Target, a quinol monooxygenase from Tsukamurella: MTVLVSAVVKPTAEGRAAVREAIATALPLVRQEPGCISYDAAENESEFFFIEQWASPEALKAHSSSPAFTAMVQAIGELLQEPLQVRTGLAL

Starting nanobody: QVQLVESGGGLVQAEGSLRLSCLVSGDIFSYFYMGWYRQAPGKQREFVARINIFGVTDYADSVRGRFTISKDNSKKTLYLQMGSLQPEDTAVYYCRLGLSDRYWGQGTQVTVSS

Backbone model:
Amino acid sequence: MTVLVSAVVKPTAEGRAAVREAIATALPLVRQEPGCISYDAAENESEFFFIEQWASPEALKAHSSSPAFTAMVQAIGELLQEPLQVRTGLAL
Amino acid sequence: QVQLVESGGGLVQAEGSLRLSCLVSGDIFSYFYMGWYRQAPGKQREFVARINIFGVTDYADSVRGRFTISKDNSKKTLYLQMGSLQPEDTAVYYCRLGLSDRYWGQGTQVTVSS
């Protein structure tokens, strides 16, 4: 069952560049994780956002503790205006 | 703004139990990390337990097996079930959203008497 994921990352002004670098480093690594169908991030004037597809809920759960993902969250955790928010759902 | 309100602290005998609650004003299941920290008199605030949005938990070694973190998304509430309490567990307990220092509650006092 394919899982769709969206997430919003709102960096502080001082942290924006570091957040961009952490995301850019993680993208190719996460794309190699078992069950990752697609993993994309974008930036606009105020925030970054992710649009993701995972092959199963189990693959997504494993991703949430993967080396690549946890390294990214560790790097950005103190650089956000708001706590990281994530929405998930089964594909229609 | 997100608000965090801890409750459930109090005075309890050693080997007793308490359940702490943290009411979150936001959509609790959308926050990736939620957790509990504590601060004993004269000590730095220390990690106790953390849960992510998918239910993956992590515990400090000093509480593993005695404490259980959980959440109820419909009640927007994070819980810490504390069992086998010892005087060393005496502290102010804080809930926290994310990894940022900006999203703490005011704390709830837990006092364990011998």

The site combines a helical surface of the target (Leu60 to Ile76), a loop (Gly77 to Leu84) and the strand that follows it. The nanobody's CDR1 lies along Leu84 to Val86, making backbone hydrogen bonds. CDR2 reaches the patch around Leu60, Lys61 and Ser64, while CDR3 faces Val73 and the loop, with its acidic Glu78 and Glu82. Numbering is sequential along each chain, not an antibody scheme. All structures and binding outcomes here come from a prediction model rather than from measurement.

## Step 1: Y33F

Y33F, in CDR1, ranks far worse than the starting design. Tyr33 rests against the target's Val73, a contact phenylalanine should also be able to make, yet the variant cannot be placed reliably on the target. The contacts do not explain why losing a hydroxyl costs so much, and the starting design remains the current lead.

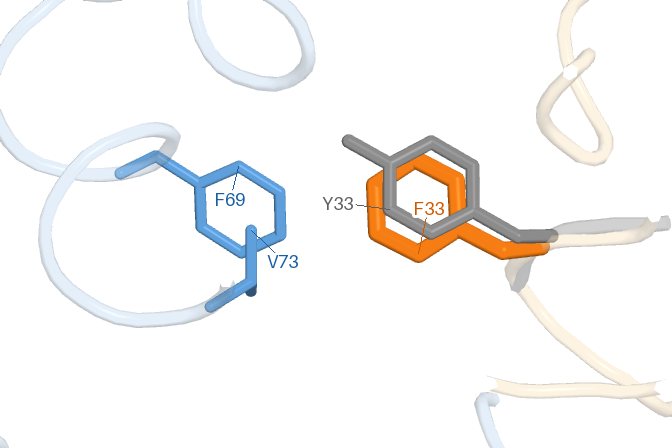
Y33F beside the target's Phe69 and Val73, with the old side chain gray, the new one orange and target residues blue. These views use one predicted model apiece and draw its polar contacts as dashes; the text follows the consensus of the predictions, so the two can differ.

## Step 2: S100Y

With S100Y in CDR3, predicted binding is weaker. Ser100 only grazes the target's Gly77 and Glu78, and the tyrosine variant has no dependable binding geometry. A large ring may be hard to accommodate beside this loop. Serine stays.

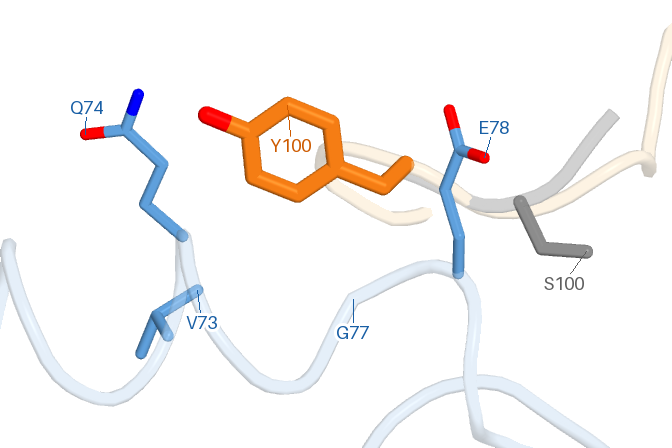
S100Y near the target's Val73, Gln74, Gly77 and Glu78.

## Step 3: I53L+Y103F

I53L+Y103F ranks better and becomes the current lead. In CDR2, Leu53 keeps isoleucine's hydrophobic contact with the target's Val86. In CDR3, Phe103 still lies against the target's Glu82 and Pro83 but gives up tyrosine's hydrogen bond to the Gln81 backbone, while the binder's Arg102 gains one to the backbone of Leu80. CDR3 may settle a little differently on the loop, though neither mutation can be credited alone.

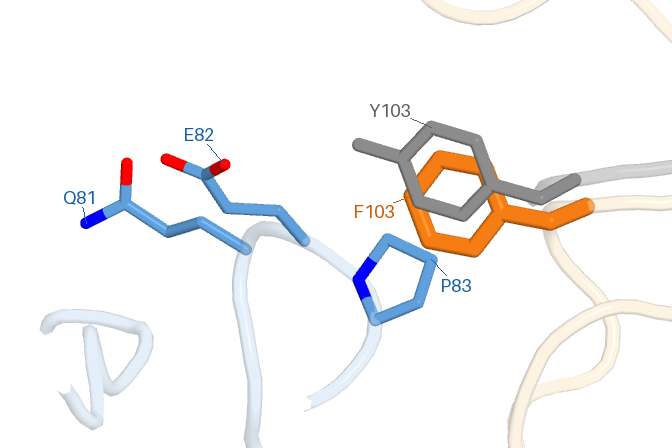
Y103F with the target's Gln81, Glu82 and Pro83.

## Step 4: Y31R+Y33K+S100A

Y31R+Y33K+S100A is expected to be a much weaker binder than the current lead, and is dropped. In CDR1, Tyr31 covers the target's Pro83 and Gln85, and Tyr33 meets Val73. Flexible, charged side chains are plausibly poor substitutes on these uncharged surfaces, but the complex is too uncertain to inspect, and the alanine in CDR3 may contribute too.

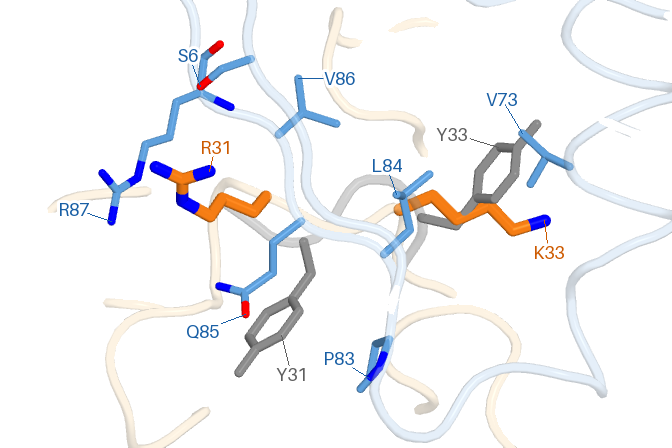
Y31R and Y33K, with the variant laid onto the earlier design's pose, near target residues including Val73, Pro83, Gln85 and Arg87.

## Step 5: F54W

Predicted binding is far weaker with F54W, so phenylalanine stays. This CDR2 residue nestles among the target's Leu60, Lys61, Ser64 and Thr88. No trustworthy complex emerges with tryptophan, which suggests that its larger double ring fits poorly in that space.

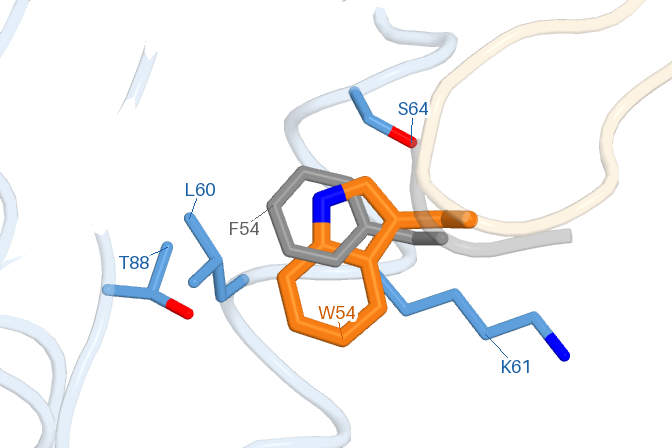
F54W among the target's Leu60, Lys61, Ser64 and Thr88.

## Step 6: Y31F+L99F+F103Y

Y31F+L99F+F103Y ranks worse and is set aside. Phe31 preserves the CDR1 contacts with the target's Pro83 and Gln85. In CDR3, Leu99 touches the helix at Val73 and Gln74, whereas Phe99 meets Gly77 instead. The restored Tyr103 hydrogen-bonds to the target's Glu82, but the binder's Arg102 loses its bond to the Leu80 backbone. These CDR3 shifts are plausible causes, although the three mutations cannot be separated.

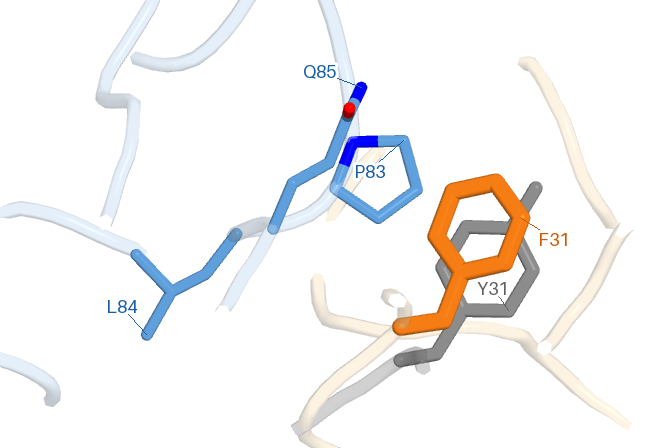
Y31F against the target's Pro83, Leu84 and Gln85.

## Step 7: Y31Q+L97V+R102Y

For Y31Q+L97V+R102Y, predicted binding is much weaker, and the current lead stands. The binder's Tyr31 and, in CDR3, Leu97 both contact the target's Pro83, while Arg102 hydrogen-bonds to the backbone of Leu80 and Gln81. The variant shrinks two contacts with the proline and removes a guanidinium group well suited to backbone carbonyls. Any of these could matter, but its placement is too doubtful to say which.

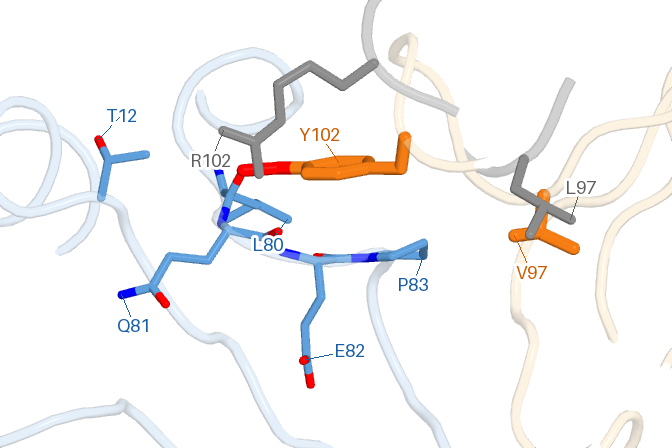
R102Y and L97V near the target's Thr12 and Leu80 to Pro83.

## Step 8: F29S

F29S is expected to be a stronger binder and takes over as the current lead. Neither phenylalanine nor serine at this CDR1 position makes lasting contact with the target, so the contacts offer no explanation. An indirect effect on the shape of CDR1 is possible.

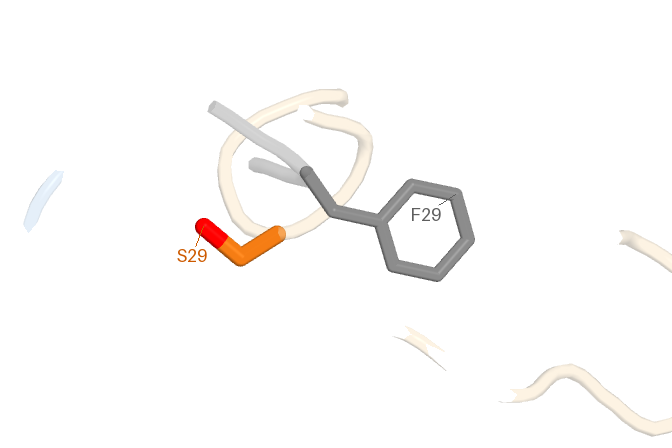
F29S, with no target residue close enough to be drawn.

## Step 9: D101R

D101R leaves predicted binding about the same. In CDR3, Asp101 makes a backbone hydrogen bond to the target's Glu78 but also brings two negative charges together. Arginine replaces this arrangement with a salt bridge, and the binder's Ser100 gains contact with Glu82. The better charge match brings no clear benefit, perhaps because the backbone bond is lost, and the mutation is not kept at this step.

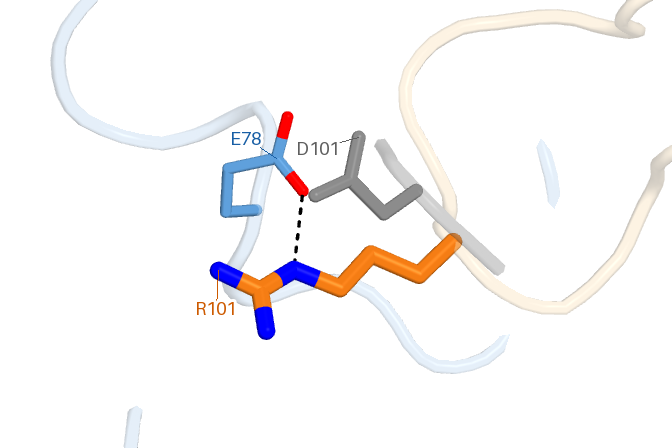
D101R beside the target's Glu78.

## Step 10: Y31T+D101R+F103Y

Y31T+D101R+F103Y ranks about level with the current lead, which is retained. Thr31 trades the ring's contacts for a hydrogen bond to the target's Gln85, so an aromatic residue is not indispensable there. Arg101 now only brushes Glu78 and Leu80, and Tyr103 hydrogen-bonds to Glu82. The binder's Ser100 gains a bond to the Gln81 backbone and contacts with Glu82 and Pro83. Gains and losses may simply cancel.

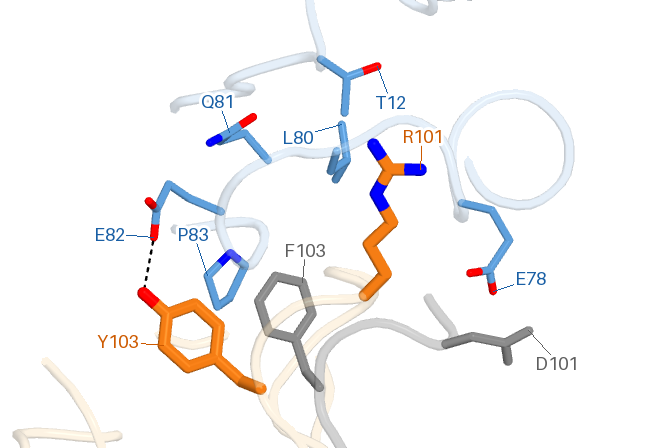
F103Y and D101R near the target's Thr12, Glu78 and Leu80 to Pro83.

## Step 11: Y33F+G98P+D101R

Y33F+G98P+D101R ranks far better and becomes the current lead. Phe33 keeps the contact with the target's Val73, and Arg101 lies against Glu78 and forms a salt bridge with it. Position 98, in CDR3, stays clear of the target as either glycine or proline. Its neighbour Leu99, however, gains contact with the target's Ile76 and backbone hydrogen bonds with Leu79 and Leu80. The binder's Phe32 loses its contact with Ser64.

Proline restricts a backbone that glycine leaves flexible, so it may hold CDR3 in a shape that pairs with the target loop. That is an inference, since G98P is never tested alone. In earlier backgrounds Y33F alone ranks far worse and D101R alone is neutral, so single mutations can be poor guides to a combination.

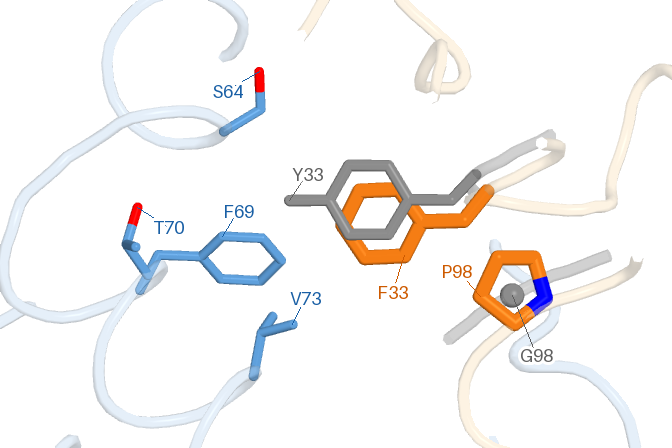
Y33F and G98P, with the target's Ser64, Phe69, Thr70 and Val73.

## Step 12: Y31F+R96F+S100R

Y31F+R96F+S100R gives far weaker predicted binding and is discarded. Phe31 retains tyrosine's contacts, but CDR3 changes considerably. Phe96 leaves the interface, forfeiting arginine's salt bridge with the target's Glu78. Arg100 touches Glu78 but lacks the bond that Ser100 now makes to the Leu80 backbone. The binder's Leu99 shifts from Val73 and Ile76 toward Glu82 and Pro83, losing its backbone bond with Leu79. CDR3 appears to slip out of its seat.

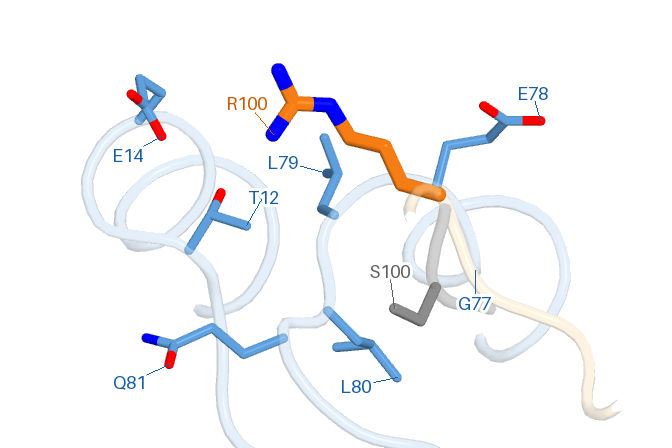
S100R near the target's Thr12, Glu14 and Gly77 to Gln81.

## Step 13: Y31R+F54I+R101I

Y31R+F54I+R101I ranks far worse, leaving the current lead in place. All three CDRs are affected: the rings facing the target's Pro83 and Leu60 are gone, and isoleucine at 101 cannot pair with the charge of Glu78. With no credible model of the complex, the loss cannot be assigned to any one of them.

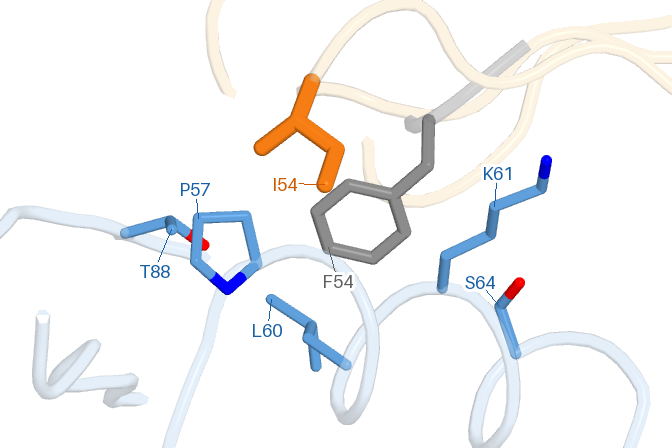
F54I among the target's Pro57, Leu60, Lys61, Ser64 and Thr88.

## Step 14: Y31W

Y31W is expected to be a weaker binder, so tyrosine stays. Trp31 still touches the target's Pro83 but no longer Gln85, and the adjacent Ser30 in CDR1 loses its hydrogen bond to that glutamine. The binder's Leu99 also loses Ile76, although Phe32 regains Ser64. The bulkier ring seems to disturb the fit along the target's strand.

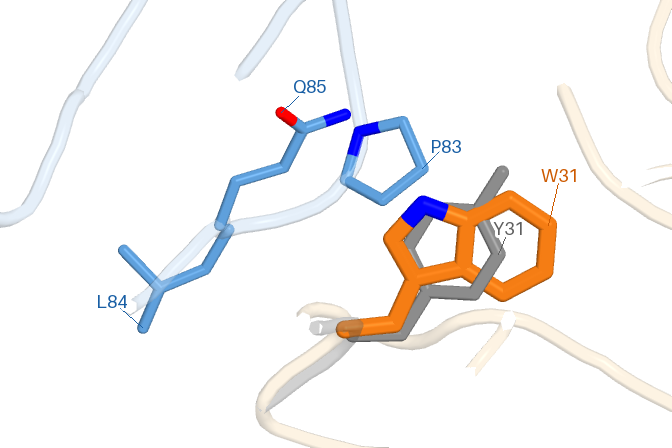
Y31W against the target's Pro83, Leu84 and Gln85.

## Step 15: L99I+S100I

Predicted binding is far weaker with L99I+S100I, and neither mutation is kept. Ile99 holds on to the target's Leu80 and Leu84 and adds Pro83, but loses Val73, Ile76 and the backbone pairing with Leu79 and Leu80. Ile100 contacts Glu82 and Pro83 in place of serine's bond to the Leu80 backbone, and the binder's Phe103 loses Glu82. Adjacent side chains that branch close to the backbone may be incompatible with this CDR3 conformation.

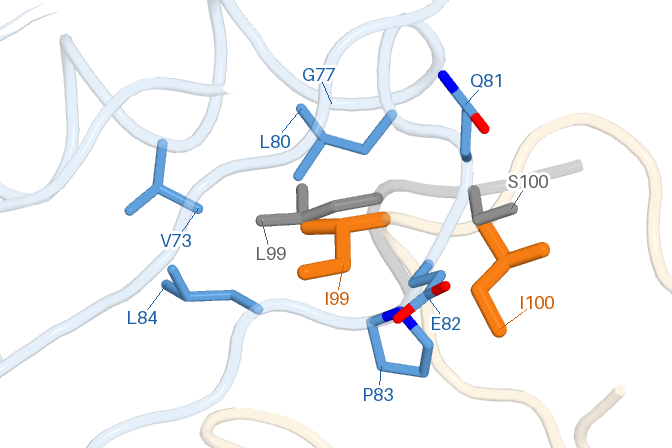
L99I and S100I near the target's Val73, Gly77 and Leu80 to Leu84.

## Step 16: M34V+D58K

M34V+D58K ranks about the same and is not adopted. Position 34 in CDR1 and position 58 in CDR2 make no persistent target contact before or after, consistent with the neutral result. The binder's Phe32 regains contact with the target's Ser64, without evident benefit.

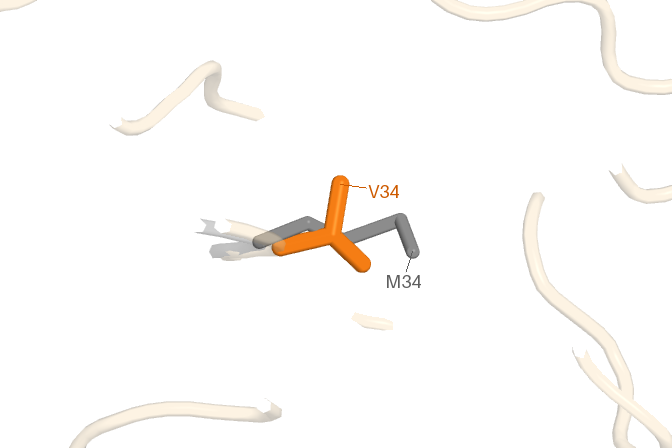
M34V, with no target residue near enough to be drawn.

## The final design and what the target wants

The best design is the one from step 11, carrying F29S+Y33F+I53L+G98P+D101R+Y103F. It ranks far better than the start, and its interface is predicted with confidence.

Final nanobody: QVQLVESGGGLVQAEGSLRLSCLVSGDISSYFFMGWYRQAPGKQREFVARINLFGVTDYADSVRGRFTISKDNSKKTLYLQMGSLQPEDTAVYYCRLPLSRRFWGQGTQVTVSS

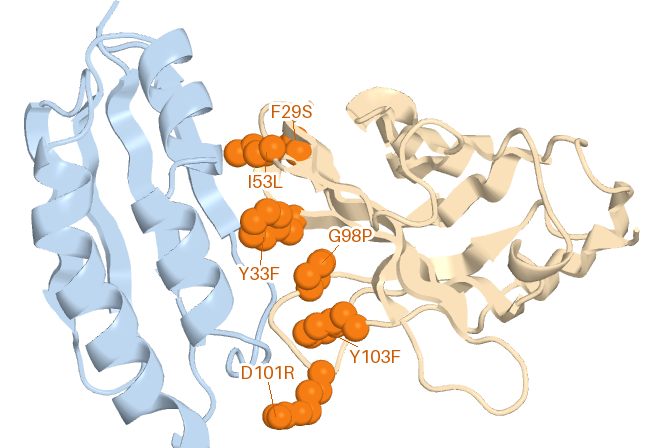
The whole final complex, with the target pale blue, the binder pale orange and side chains that differ from the start as orange spheres.

The predictions favor a binder that pairs with the target's backbone and covers the hydrophobic residues beside it. In CDR1, Ser30 and Phe32 bond to the backbone of Val86 and Leu84, and Phe32 also meets Phe69; neither binder position is varied here. Tyrosine at 31 covers Pro83 and Gln85, though threonine is tolerated in one combination. Phe33 suits Val73 in the final context, and serine is preferred to phenylalanine at 29. In CDR2, Leu53 covers Val86, and phenylalanine is the favored fit at 54.

In CDR3, the favored arrangement is Pro98, then Leu99 reaching the target's Val73, Ile76, Leu80 and Leu84, then a small, polar Ser100 bonding to the loop backbone. Arg96 and Arg101 pair with Glu78, Arg102 pairs with Glu82, and Leu97 and Phe103 cover Pro83.

The predictions argue against tryptophan at 31 or 54 and tyrosine at 100. Less directly, because the evidence comes from combinations, they disfavor positive charges at 31 and 33, other bulky residues at 100, replacing Leu99 and removing the CDR3 arginines. Added charge complementarity alone brings no predicted gain; the largest advance comes when CDR3 also pairs with the target loop, backbone to backbone.